The target, a BLUF domain-containing protein from Pseudomonadota: MCNAIYYLTYTSKITLLGAINPFTFKTIEQISRQNNHAQHITGFLLFKHGHFFQYLEGDKALVTHLYQDLLKDYRHKNLKIITEGYREQPRFKKWDMYCIDLDKDVNNLSISQLFQAFTPTDWQSSEVNELITDMQTQHHKNN

The starting design, a 66-residue minibinder with three helices: NRFSKKLRKKIRKAKREFLELRKKGVKSDDPKVIKVVKKIIKLIIENGNLKEADELFDEAMEEVYQ

Predicted complex (target, then binder):
Amino acid sequence: MCNAIYYLTYTSKITLLGAINPFTFKTIEQISRQNNHAQHITGFLLFKHGHFFQYLEGDKALVTHLYQDLLKDYRHKNLKIITEGYREQPRFKKWDMYCIDLDKDVNNLSISQLFQAFTPTDWQSSEVNELITDMQTQHHKNN
Amino acid sequence: NRFSKKLRKKIRKAKREFLELRKKGVKSDDPKVIKVVKKIIKLIIENGNLKEADELFDEAMEEVYQ
Repeated sequence: MCNAIYYLTYTSKITLLGAINPFTFKTIEQISRQNNHAQHITGFLLFKHGHFFQYLEGDKALVTHLYQDLLKDYRHKNLKIITEGYREQPRFKKWDMYCIDLDKDVNNLSISQLFQAFTPTDWQSSEVNELITDMQTQHHKNN
Repeated sequence: NRFSKKLRKKIRKAKREFLELRKKGVKSDDPKVIKVVKKIIKLIIENGNLKEADELFDEAMEEVYQ
């Protein structure tokens, strides 16, 4: 039958041009919220020590198109999909894109420690699921 | 087209200085950060090899964040 919600997670590494631009994280947040709200894409973006982790969910075609645009973004490189699949319900329907710079955020210690304990490009499904569980707890609290 | 050895040293030093400021939490609009960013941009423009500059940045990140 019809698959309800497609999701993917990917990691990437910041480029030099991305790192020296003081507006990189803010710009990604602003663009993501505009595009994701209009397309009903939800999720989150994390950054620590030069690495991004992003969770995207929504319509398969729209999420796939967004991922193709992300592949072209000069702000990061070495994009690698870690997990993808389908769910009956969105996990983060209230977050058109919740963005956390873990290098600057003092309130997300467990997420920051988990991120730091693993190189993001080596994460497997179990580490991703643990991270998603922590983010779902935060999503519930920030309603 | 690779950067000369002397130029590679200058770029690597400037990138390490940038990363140490960011690791200490110095804000992006601080004059010290802006000065280092301008130096990096100038070196890239003068030598025209963005790919090599990016590779040297990866090396600097590994050194800073070990």

The site centered on a greasy helical stretch of the target, made up of Leu16, Leu17, Ala19 and Ile20. Around it lay Lys13 and Ile14 on a strand, and loop residues including Thr15, Pro22, His49, Lys77 and Lys104. The binder met the greasy stretch with all three helices, while acidic side chains on its third helix reached Lys13 and Lys77.

Every structure and binding outcome here was computed, not measured. Each round was compared with the parent, the best design up to that point.

## Round 1: R22Q/A53V

R22Q/A53V was predicted to weaken binding. Binder Arg22, on the first helix, had sat near the like charge of target Lys104, and Ala53, on the third, had grazed target Leu16. Glutamine removes the charge and valine adds bulk, but the variant could not be placed reliably, leaving the cause unclear.

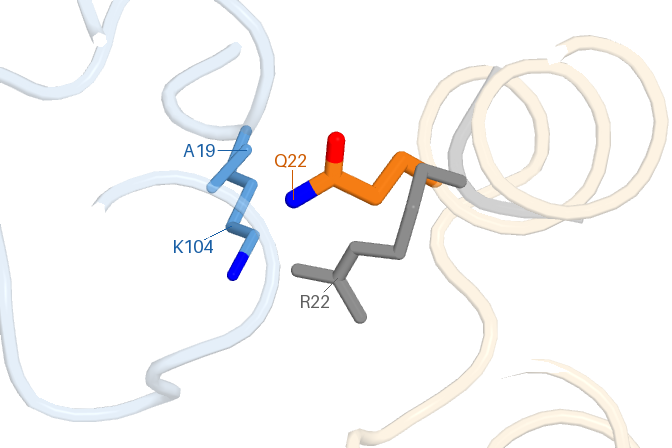
R22Q near target Ala19 and Lys104, with the old side chain in gray, the new one in orange and target residues in blue. These views use one predicted model apiece and draw its polar contacts as dashes; the text goes by what most predictions agree on, which may be fewer bonds.

## Round 2: E63K

E63K left predicted affinity about the same. It reversed a charge on the binder's third helix, but neither side chain made lasting contact with the target. The parent stayed.

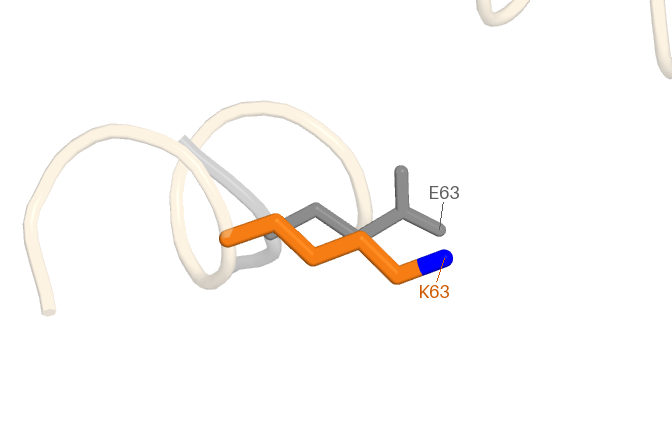
E63K, with no target residue close enough to draw.

## Round 3: I11F

I11F was predicted to improve binding and was kept. Neither isoleucine nor phenylalanine at this first-helix position touched the target consistently, so contacts did not explain the gain. The larger ring may have helped the binder's own packing.

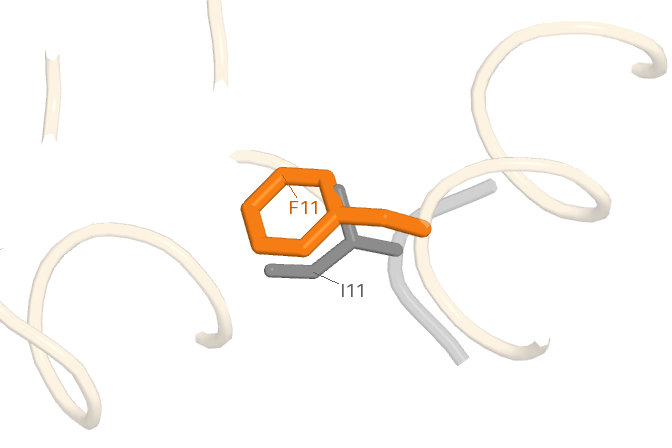
I11F, with no target residue in range.

## Round 4: D58S/Y65W

With D58S/Y65W, predicted affinity fell. On the third helix, Asp58 had formed salt bridges with target Lys13 and Lys77, whereas serine offered only a hydrogen bond to Lys77. Trp65 rested on target His49, as the tyrosine had. Binder Glu62 picked up a salt bridge to Lys13 and Met61 reached target Gly50, without making up the difference. Losing an acid between two lysines was a plausible cause, though the tryptophan may have contributed.

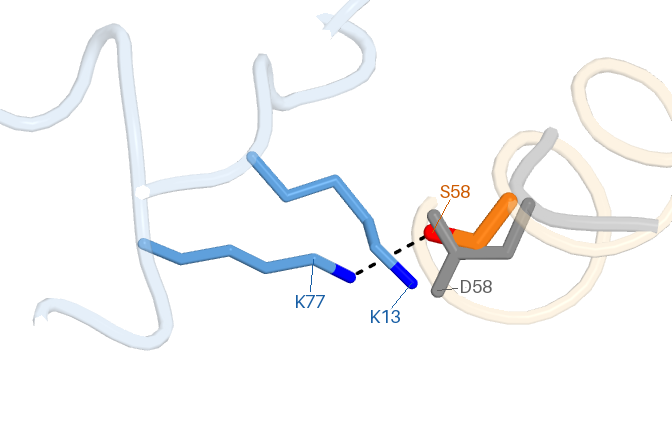
D58S beside target Lys13 and Lys77.

## Round 5: F18A

F18A was expected to reduce affinity sharply. The ring of Phe18, on the first helix, had covered target Ala19 and Ile20, and without it the binder found no dependable position. Alanine's methyl group was probably too small to bury that hydrophobic surface.

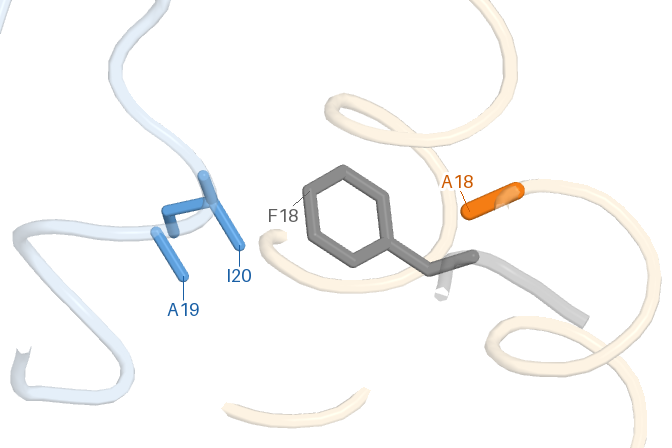
F18A opposite target Ala19 and Ile20.

## Round 6: F18W/Y65F

F18W/Y65F was predicted to impair binding. Both positions stayed aromatic, but the ring facing target Ala19 and Ile20 grew, and the one against His49 lost its hydroxyl. The modelled placement became uncertain. Tryptophan may have been too bulky, although its effect could not be separated from that of Y65F.

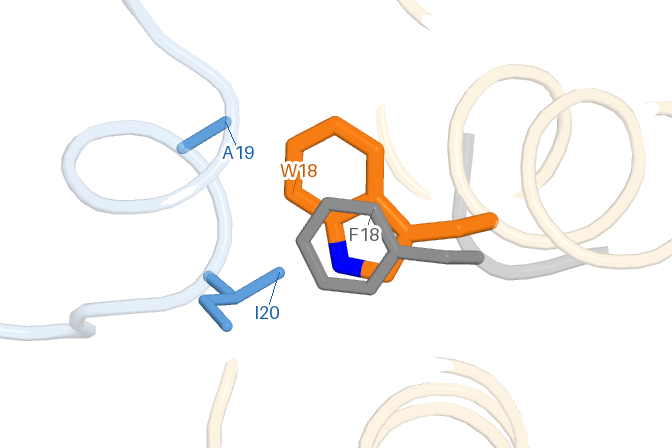
F18W with target Ala19 and Ile20.

## Round 7: K32R

K32R made no appreciable difference to predicted binding and was not kept. It preserved a positive charge on the second helix, where neither residue engaged the target steadily.

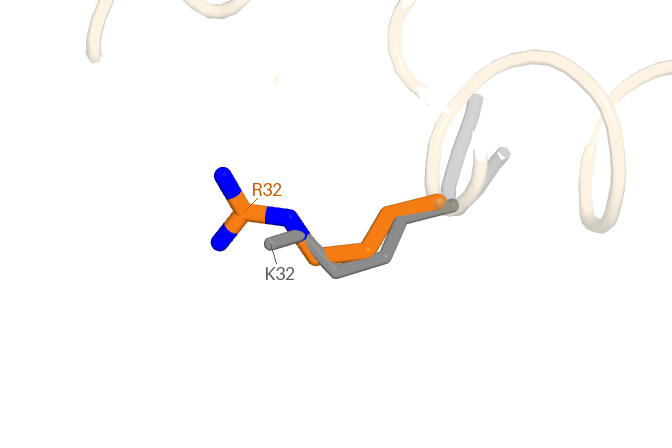
K32R, with no target residue near enough to show.

## Round 8: S28G/I41F/F57S

Predicted affinity fell steeply with S28G/I41F/F57S. In the parent, loop residue Ser28 had touched target Pro22, Ile41 on the second helix had met Ile20, and Phe57 on the third had spanned Thr15, Leu16 and Ala19. No trustworthy complex emerged for the variant. Trading a broad ring for a small polar serine likely cost hydrophobic burial, but a looser loop or crowding at position 41 could also have mattered.

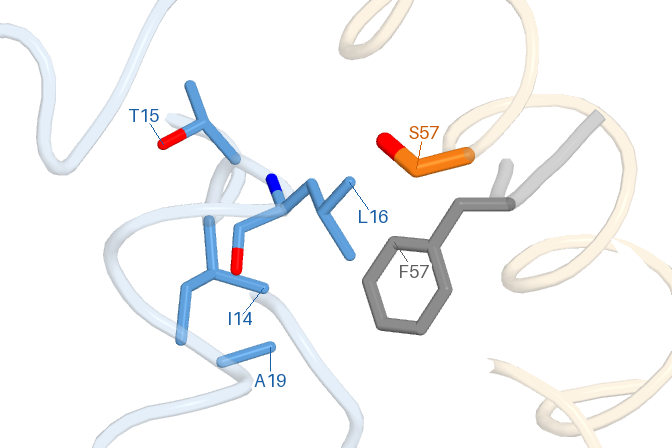
F57S facing target Ile14, Thr15, Leu16 and Ala19.

## Round 9: R22K/D54Q/Y65H

R22K/D54Q/Y65H was predicted to weaken binding greatly. Asp54, on the third helix, had lain against target Thr15, hydrogen bonded to the backbone of Leu16 and formed a salt bridge with Lys77. Glutamine is longer and neutral, so it cannot supply that charge pairing. Lysine retained the positive charge at position 22, and histidine shrank the ring that had met target His49. D54Q was a reasonable suspect, but with the binder's orientation unresolved, blame could not be assigned.

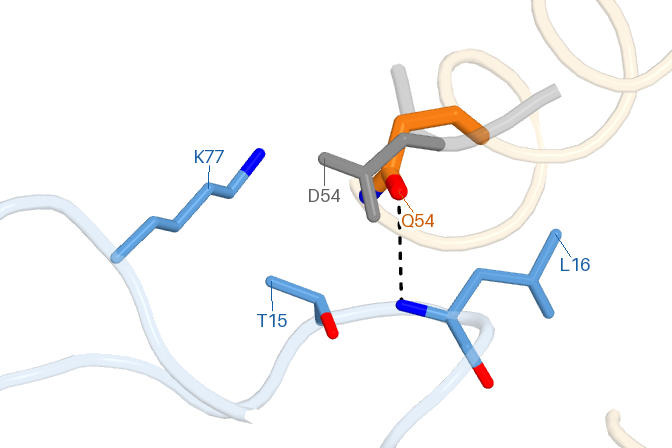
D54Q among target Thr15, Leu16 and Lys77.

## Round 10: F18L

F18L brought a large fall in predicted affinity, and the model no longer settled on a clear arrangement. Leucine is hydrophobic, yet it did not stand in for phenylalanine over target Ala19 and Ile20. Together with the alanine and tryptophan variants, this suggested a need for a flat ring of a particular size.

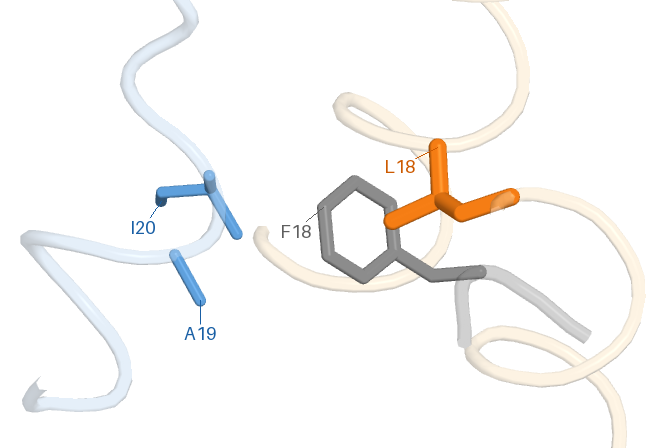
F18L next to target Ala19 and Ile20.

## Round 11: L7V/R16L/I34K

L7V/R16L/I34K was expected to enhance affinity, and it became the parent. Binder positions 7 and 16 on the first helix and 34 on the second had no persistent target contacts before or after. Moving charge and hydrophobic bulk around may have suited the fold, but no single substitution could be credited.

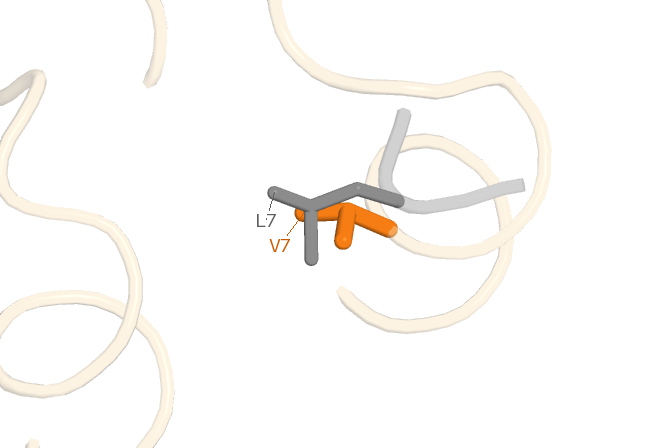
L7V, with no target residue within drawing range.

## Round 12: N1S/V36A

Predicted affinity rose with N1S/V36A, and both substitutions were carried forward. Neither the binder's first residue nor position 36 on its second helix held a target contact in either design. Alanine favors helices more than valine does, which offered one possible indirect explanation.

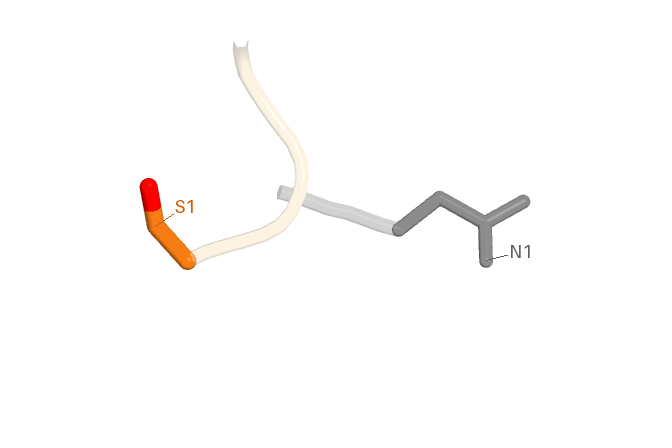
N1S, with the old binder laid onto the new pose and no target residue close enough to draw.

## Round 13: A36V/M61Q

A36V/M61Q was predicted to impair binding severely. Met61, on the third helix, had nestled against target Lys13 and Ile14, while glutamine only brushed those residues, His49 and Gly50. A polar amide probably suited isoleucine and the lysine's hydrocarbon stem less well than methionine did. However, A36V, still away from the target, also undid part of the previous round's change.

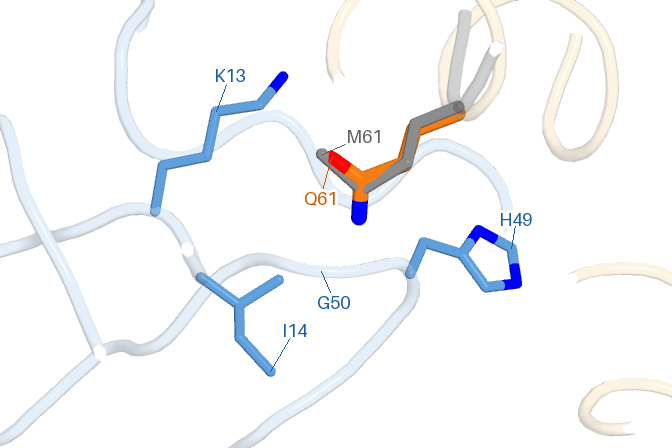
M61Q near target Lys13, Ile14, His49 and Gly50.

## Round 14: K34I/N49G/A53G

K34I/N49G/A53G was expected to reduce affinity substantially, and it yielded no reliable binding geometry. Lys34 and loop residue Asn49 had made no regular contact with the target, and Ala53 only a glancing one with Leu16. The glycines may have loosened the third helix and the loop before it, while K34I reversed a substitution from round 11.

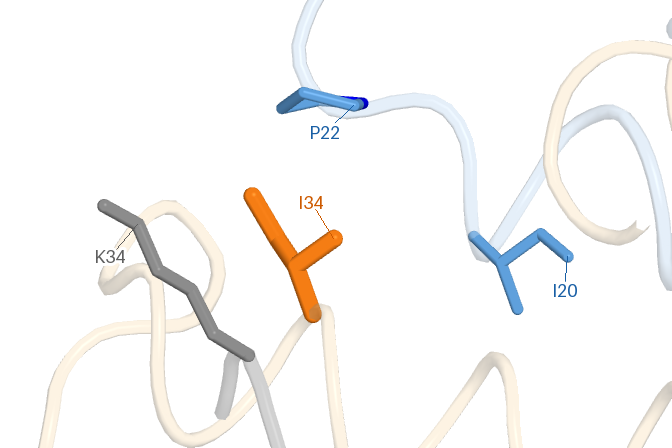
K34I near target Ile20 and Pro22, with the variant laid onto the earlier design's pose.

## Round 15: I41M/L50A/A53V

With I41M/L50A/A53V, predicted affinity dropped sharply. Binder Ile41 had pressed against target Ile20, and Leu50, on the third helix, against Leu17. The variant's placement was too uncertain to reveal new contacts. Methionine changes the shape at 41, alanine removes most of the hydrophobic bulk at 50, and valine might crowd position 53 beside target Leu16. Any of these could have spoiled the fit.

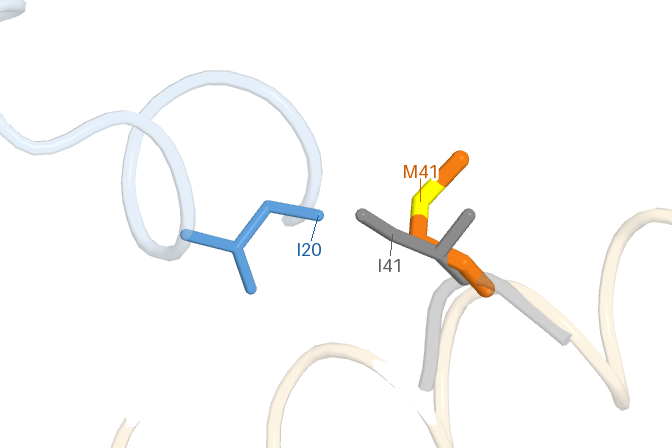
I41M beside target Ile20.

## Round 16: K15A

K15A was predicted to strengthen binding and was kept. Lys15, on the first helix, had leaned on target Leu16. Alanine gave up that contact, and binder Phe11 now lay against Leu16, while Asp54 and Phe57 lost touch with target Thr15. Removing the long, charged side chain may have let the ring provide a better hydrophobic partner for the leucine.

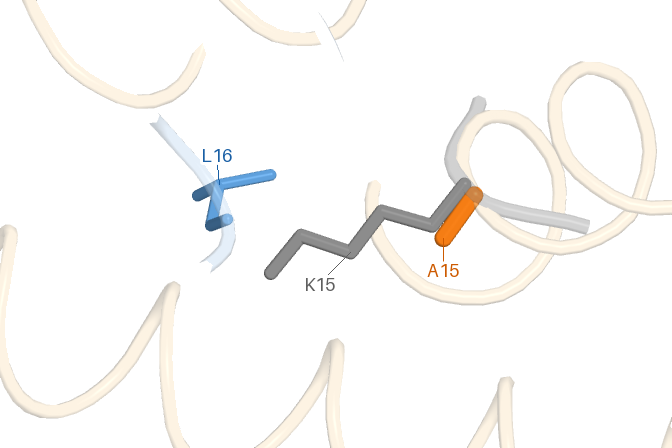
K15A opposite target Leu16.

## What the target wants

The best design came from round 16 and carried N1S/L7V/I11F/K15A/R16L/I34K/V36A. Its predicted binding was far stronger than the starting design's, with a confidently modelled interface.

The final sequence: SRFSKKVRKKFRKAALEFLELRKKGVKSDDPKVKKAVKKIIKLIIENGNLKEADELFDEAMEEVYQ

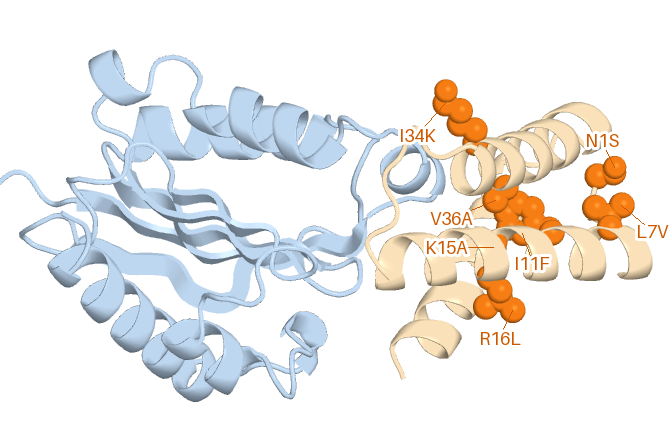
The final complex, with the target in pale blue, the binder in pale orange and side chains that differ from the start as orange spheres.

The predictions favored hydrophobic cover for the target's helical stretch. Binder Phe11, Ile40, Ile44 and Phe57 surrounded target Leu16, Leu50 met Leu17, and Phe18, Val37 and Ile41 enclosed Ile20. The clearest single preferences were phenylalanine at 18 and 11, and alanine over lysine at 15.

At the edge, the predictions favored keeping Asp54 for the target's Leu16 backbone and Lys77, Asp58 for Lys13 and Lys77, Met61 against Ile14, and Tyr65 against His49. That evidence was less direct, since these positions changed only in combination.

The changes to avoid, by these predictions, were shrinking Phe18 and, more tentatively, neutralizing the aspartates, making hydrophobic contacts small or polar, or adding glycines. Positions away from the target were also worth varying, since several predicted gains arose there.